Client: The target is a CDI immunity protein domain-containing protein from Bacillales, possibly a single domain of it, and the binder is a nanobody.

Target: MSEEVFIIEEFSEKVELMRLYYKIIGDGKFMEAIENFKNKQGFGIDPVCCIFANEYQPGEEGYFGETGVNFSIQPPMAEVEENAIVDENVFFQYLTEAGEDYLTRRPQDRTRVEVSLKELKEILNLS

Starting nanobody: QVQLQESGGGLVQAGGSLRLSCAASGSLDGFDRVGWYRQAPGKEREQVAGIFSTGYTFYADSVKGRFTISRDNDTVYLQMNSLKPEDTAVYYCAAGNASRGPYGSGVGYWGQGTQVTVSS

The two are predicted to dock like this:
Amino acid sequence: MSEEVFIIEEFSEKVELMRLYYKIIGDGKFMEAIENFKNKQGFGIDPVCCIFANEYQPGEEGYFGETGVNFSIQPPMAEVEENAIVDENVFFQYLTEAGEDYLTRRPQDRTRVEVSLKELKEILNLS
Amino acid sequence: QVQLQESGGGLVQAGGSLRLSCAASGSLDGFDRVGWYRQAPGKEREQVAGIFSTGYTFYADSVKGRFTISRDNDTVYLQMNSLKPEDTAVYYCAAGNASRGPYGSGVGYWGQGTQVTVSS
Repeated sequence: MSEEVFIIEEFSEKVELMRLYYKIIGDGKFMEAIENFKNKQGFGIDPVCCIFANEYQPGEEGYFGETGVNFSIQPPMAEVEENAIVDENVFFQYLTEAGEDYLTRRPQDRTRVEVSLKELKEILNLS
Repeated sequence: QVQLQESGGGLVQAGGSLRLSCAASGSLDGFDRVGWYRQAPGKEREQVAGIFSTGYTFYADSVKGRFTISRDNDTVYLQMNSLKPEDTAVYYCAAGNASRGPYGSGVGYWGQGTQVTVSS
């Protein structure tokens, strides 16, 4: 059974969805999400999720290409499924922003966040 | 292990109000999301409202402005105002957790349901 889906094209709307994702999972799940990301595994709380391209095989339902990260929202939180597909550099940029926001409330975790993000940057092979 | 039990359903005239309650046998602190679903005869079950452990809420368009979801410790409520005959359904409370991987594969828990009937 096919459902209508929407691929967000506007970059500012993708950013809004990524920021919403981090607000939804909250401070209590932030570090757990990073640990999943370090294994290139997605993390979500239905109906909001973040999934890496490597988690799908070509031809599989949900496949969106060989690289990148998809932030999505399912109905009824959105009228139709919405998808924000970004490359790993953009993913990391806004994860870093979320980390600084997290640290304004939990400054005691600075070393842990910084180490985890450095490790993730290496795993993603970013320059 | 958590069991969910709905209450507060019944018969009401159009324009009226009902407040549904979902009591958990344990703690809801272990769940990342709690929501209300409904299923009318001959239709598929649909989510009408949800609340994340962060306090963020969402609503289906068909109930926005009329229904309010809230949580008090281990009880979740659905305040239903300005009820319409099309709101007639069995209402279910459900809870779920964060999941890993491409699908929401976390274990969901469902209540038994409570009947809401809105007469015209």

Where is the site?

Consultant: It spans the target's strand and loop residues from Gly42 to Ile51, flanked by Ile24, Met77 and charged residues such as Lys29, Glu32 and Glu60. Nanobody numbering is sequential. Nothing here is measured in a lab: structures and outcomes alike are computed.

Client: Every edit is to the nanobody, and each trial is compared with the best so far, the working design. Should I prioritize Arg33 to Asn, Phe52 to His and Arg100 to Ile?

Consultant: No, predicted binding falls sharply, leaving no reliable pose. Originally, Arg33 forms a salt bridge with target Asp46, and Arg100 rests on target Asn36. Phe52 covers target Ile24, Ile45, Pro47 and Met77, a nonpolar patch that may suit histidine poorly.

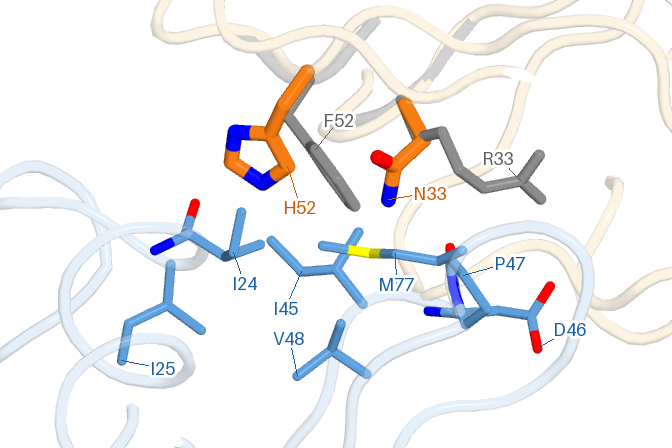
Phe52 to His and Arg33 to Asn, overlaid on the earlier pose near target Ile24, Asp46 and Pro47, with old side chains gray, new ones orange and target residues blue. Dashes in these pictures mark polar contacts in a single prediction; the discussion ignores those that don't recur across predictions.

Client: Do Tyr56 to Trp, Ser99 to Gly and Tyr103 to Lys improve or spoil binding?

Consultant: They are predicted to spoil it badly, with no dependable pose. Nanobody Tyr56 lies against target Leu20, Ile24 and Met77, Ser99 makes a backbone hydrogen bond with target Gly44, and Tyr103 is peripheral. Tryptophan may crowd its patch, or glycine may loosen CDR3.

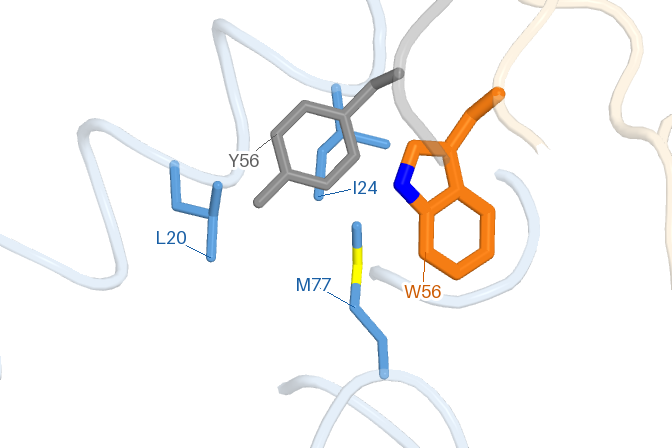
Nanobody Tyr56 to Trp beside target Leu20, Ile24 and Met77.

Client: Are Ser99 to Phe and Pro102 to Arg expected to enhance or reduce affinity?

Consultant: They are expected to enhance it, and both enter the working design. Phe99 keeps the backbone bond and adds packing on target Gly44, Ile45, Asp46 and Cys49. Arg102 retains proline's contacts with target Ile51, Glu55 and Tyr56, adding hydrogen bonds to Glu55 and a salt bridge with Glu60. Both the extra buried surface and the charge pairing plausibly contribute.

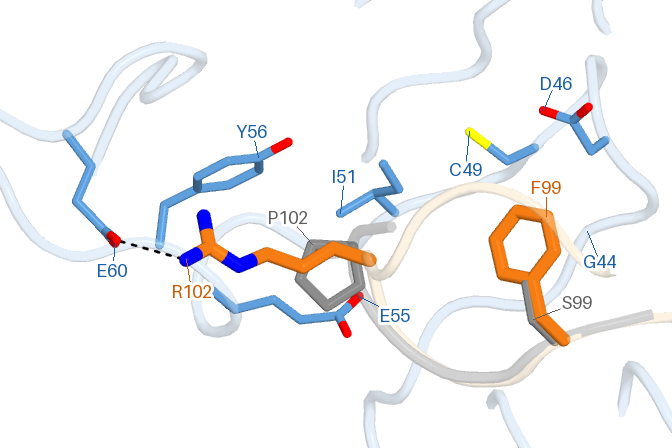
Ser99 to Phe and Pro102 to Arg near target Gly44, Cys49, Glu55 and Glu60.

Client: Would Arg100 to Leu and Ser105 to Gly help the binder engage?

Consultant: No, they should hinder it greatly, and no convincing pose emerges. In the working design, Arg100 forms a salt bridge with target Glu32, which leucine cannot do. Ser105 has no steady contact, though glycine could alter the loop.

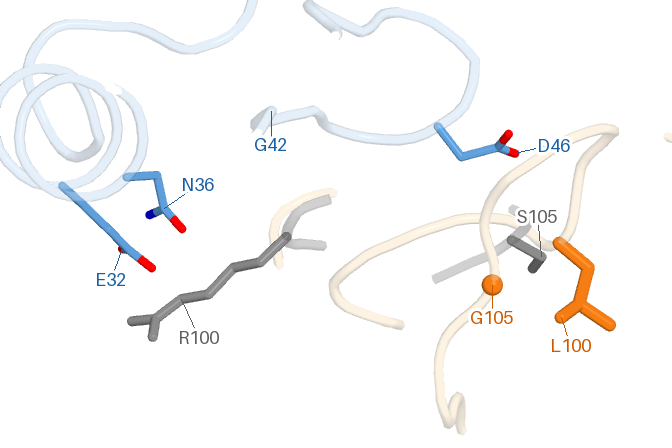
Arg100 to Leu and Ser105 to Gly, overlaid on the earlier pose near target Glu32, Asn36 and Asp46.

Client: Should I prioritize Asp32 to Tyr with Ala98 to Ile?

Consultant: No, predicted binding drops steeply, without a trustworthy pose. Asp32 pairs with target Lys29, and Ala98 sits against target Phe43. Tyrosine gives up the charge, and isoleucine may be too bulky.

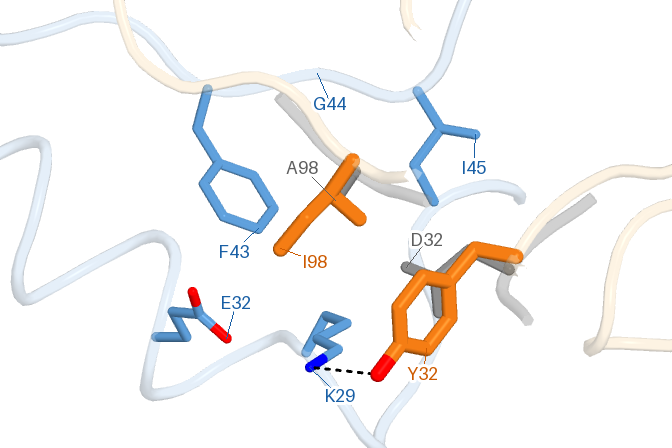
Asp32 to Tyr and Ala98 to Ile near target Lys29 and Phe43.

Client: Do Arg33 to Leu, Val34 to Leu and Thr54 to Val improve or spoil things?

Consultant: They improve predicted binding, and all are carried forward. Leu33 only grazes the target, so the salt bridge with target Asp46 appears dispensable. Val54 trades a hydrogen bond to target Ile24's backbone for packing on that residue, perhaps suiting the nonpolar patch. Position 34 has no steady contact before or after.

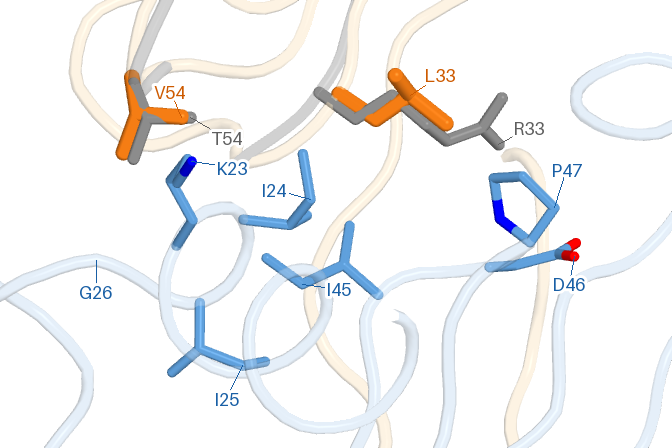
Thr54 to Val and Arg33 to Leu near target Ile24 and Asp46.

Client: Are Tyr56 to Ile and Tyr103 to Arg enhancing or reducing?

Consultant: They are expected to be enhancing, and both join the working design. Position 56 shifts from target Leu20, Ile24 and Met77 to Lys23, while position 103 loses its faint touch on target Glu60. These contacts don't explain the gain.

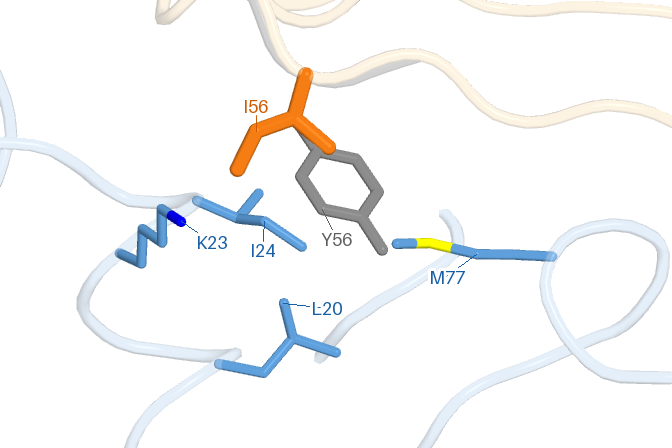
Nanobody Tyr56 to Ile near target Leu20, Lys23, Ile24 and Met77.

Client: Would Ile56 to Thr and Gly104 to Arg help engagement?

Consultant: Predicted engagement seems unaffected, so the working design stays. Thr56 rests on target Ile24 instead of Lys23, and position 104 merely brushes target Asp46 either way. Both spots seem to have some latitude.

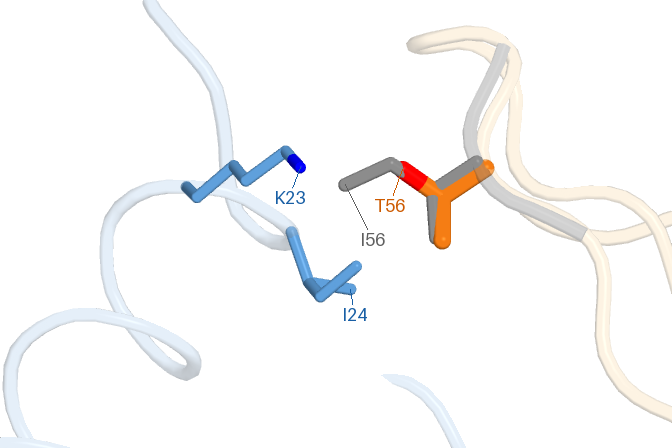
Ile56 to Thr beside target Lys23 and Ile24.

Client: Should I prioritize Ile56 to Phe with Arg100 to Tyr?

Consultant: No, predicted binding falls. Phe56 also moves from target Lys23 to Ile24. Tyr100 packs on target Glu32, Asn36 and Phe43, but replaces the Glu32 salt bridge with a hydrogen bond. Charge may matter more than packing there, although Phe56 could share the blame.

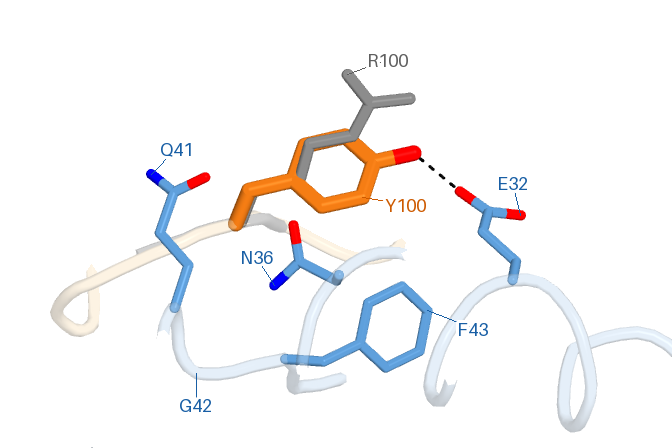
Arg100 to Tyr near target Glu32, Asn36 and Phe43.

Client: Do Ala98 to Gly and Phe99 to Tyr improve or spoil binding?

Consultant: They are predicted to spoil it. Gly98 lacks the methyl group that meets target Phe43, while Tyr99 keeps phenylalanine's contacts. That points toward glycine, without clearing the added hydroxyl.

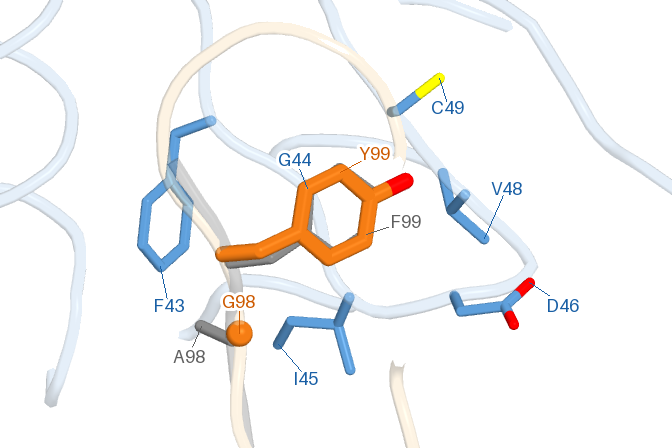
Ala98 to Gly and Phe99 to Tyr near target Phe43, Gly44 and Cys49.

Client: Are Phe58 to Leu and Gly106 to Asn enhancing or reducing?

Consultant: They are expected to be strongly reducing. Leu58 keeps target Pro47 and Met77 but loses Pro76, and Asn106, like glycine, only skims the target. Nearby, Phe52 loses target Met77 and Val54 loses target Ile24. Despite some new contacts elsewhere, this suggests the ring at 58 helps seat CDR2.

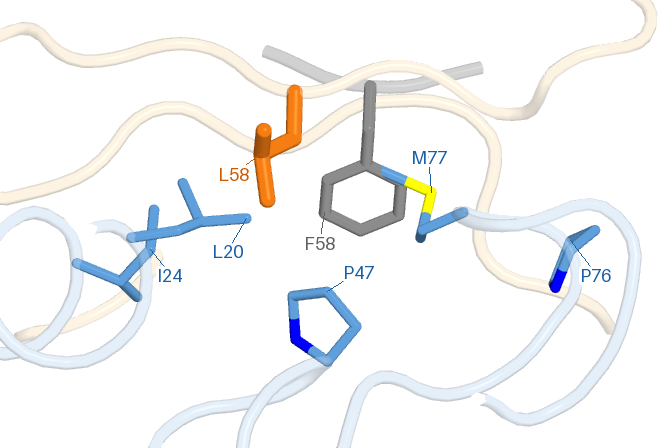
Phe58 to Leu near target Pro47, Pro76 and Met77.

Client: Would Tyr59 to Val, Gly101 to His and Arg102 to Met help?

Consultant: No, they should hinder binding severely, leaving no credible pose. Tyr59 hardly reaches target Pro76. Gly101 bonds backbone to backbone with target Gly42, where a side chain may not fit, and methionine cannot replace Arg102's salt bridge with target Glu60.

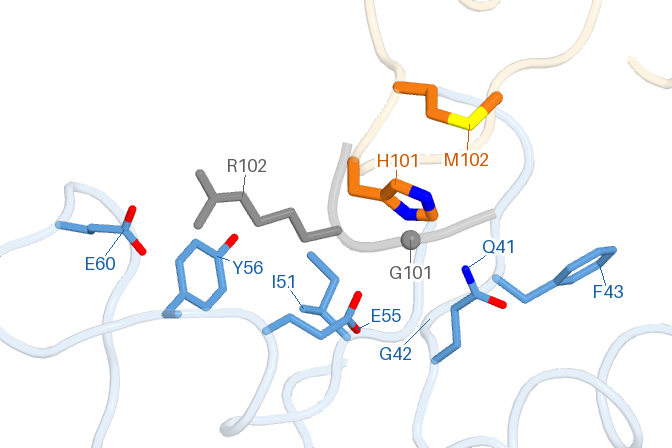
Gly101 to His and Arg102 to Met, overlaid on the earlier pose near target Gly42, Glu55 and Glu60.

Client: Should I prioritize Arg102 to Lys with Gly106 to Tyr?

Consultant: There is no particular reason to, as predicted binding is about the same. Lys102 loses the hydrogen bond to target Glu55's backbone but keeps the salt bridge with target Glu60, suggesting either positive side chain serves. Tyr106 gains packing on target Asp46. The working design stays.

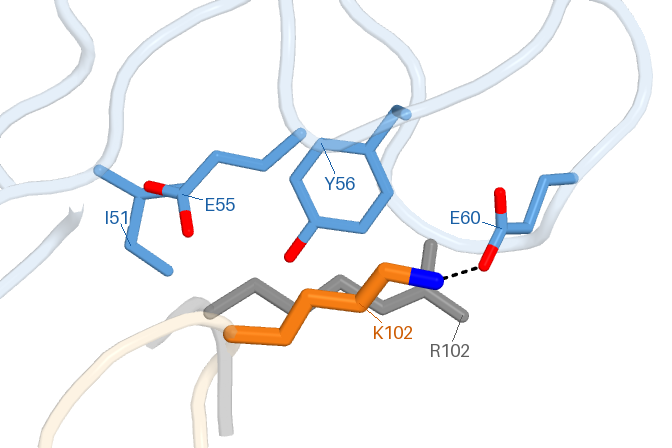
Arg102 to Lys near target Glu55, Tyr56 and Glu60.

Client: Do Phe58 to Ile and Ala98 to Leu improve or spoil binding?

Consultant: They are predicted to spoil it badly, with no reliable pose. Isoleucine removes the ring lying on target Pro47, Pro76 and Met77, and leucine may crowd target Phe43. Either could be responsible.

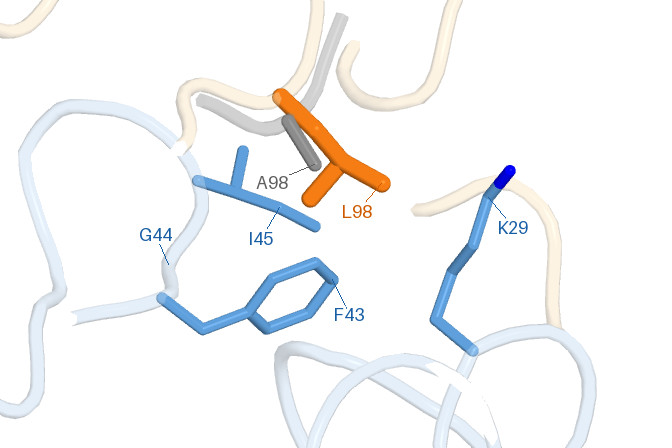
Ala98 to Leu near target Phe43, Gly44 and Ile45.

Client: Are Ile56 to Tyr and Ala98 to Gly enhancing or reducing?

Consultant: They are expected to be strongly reducing. Nanobody Tyr56 contacts target Lys23, as isoleucine does. Gly98 again loses target Phe43, and Arg102 loses its bond to target Glu55's backbone. Glycine may unsettle CDR3, though tyrosine could add to the cost.

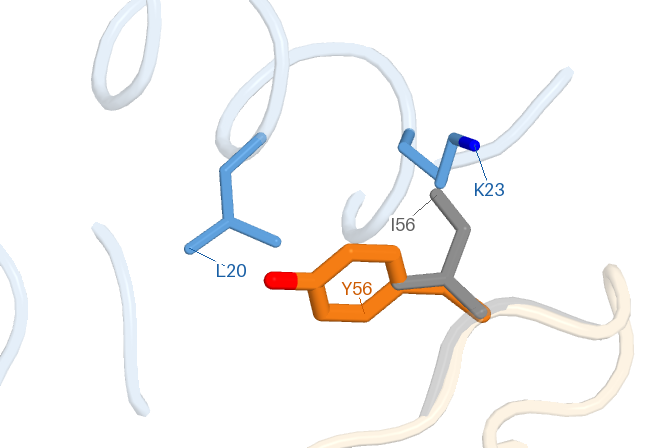
Ile56 to Tyr near target Leu20 and Lys23, with the old binder overlaid on the new pose.

Client: Which design is best overall?

Consultant: The working design, carrying Leu33, Leu34, Val54, Ile56, Phe99, Arg102 and Arg103. Its predicted binding is far better than the starting design's, with a confidently modelled interface.

Final nanobody: QVQLQESGGGLVQAGGSLRLSCAASGSLDGFDLLGWYRQAPGKEREQVAGIFSVGITFYADSVKGRFTISRDNDTVYLQMNSLKPEDTAVYYCAAGNAFRGRRGSGVGYWGQGTQVTVSS

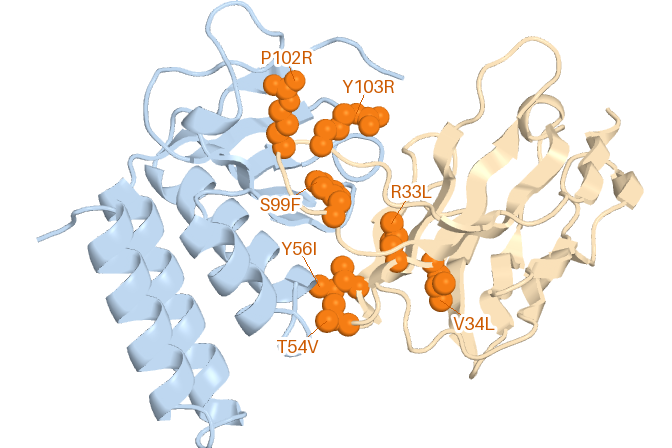
The final complex, with the target pale blue, the binder pale orange and side chains that differ from the start as orange spheres.

Client: What does this target want from a binder?

Consultant: Edits always come in groups, so individual roles are inferred. The predictions favor a CDR3 whose backbone pairs with target Gly42 and Gly44, with alanine at 98 against target Phe43, phenylalanine at 99 and glycine at 101. They favor arginine at 100 for target Glu32, arginine or lysine at 102 for target Glu60, and aspartate at 32 for target Lys29. In CDR2, they favor phenylalanines at 52 and 58 over the nonpolar patch around target Pro47 and Met77, with valine at 54 and isoleucine or threonine at 56. They argue against enlarging or shrinking Ala98, removing those CDR2 rings, or neutralizing positions 32, 100 and 102.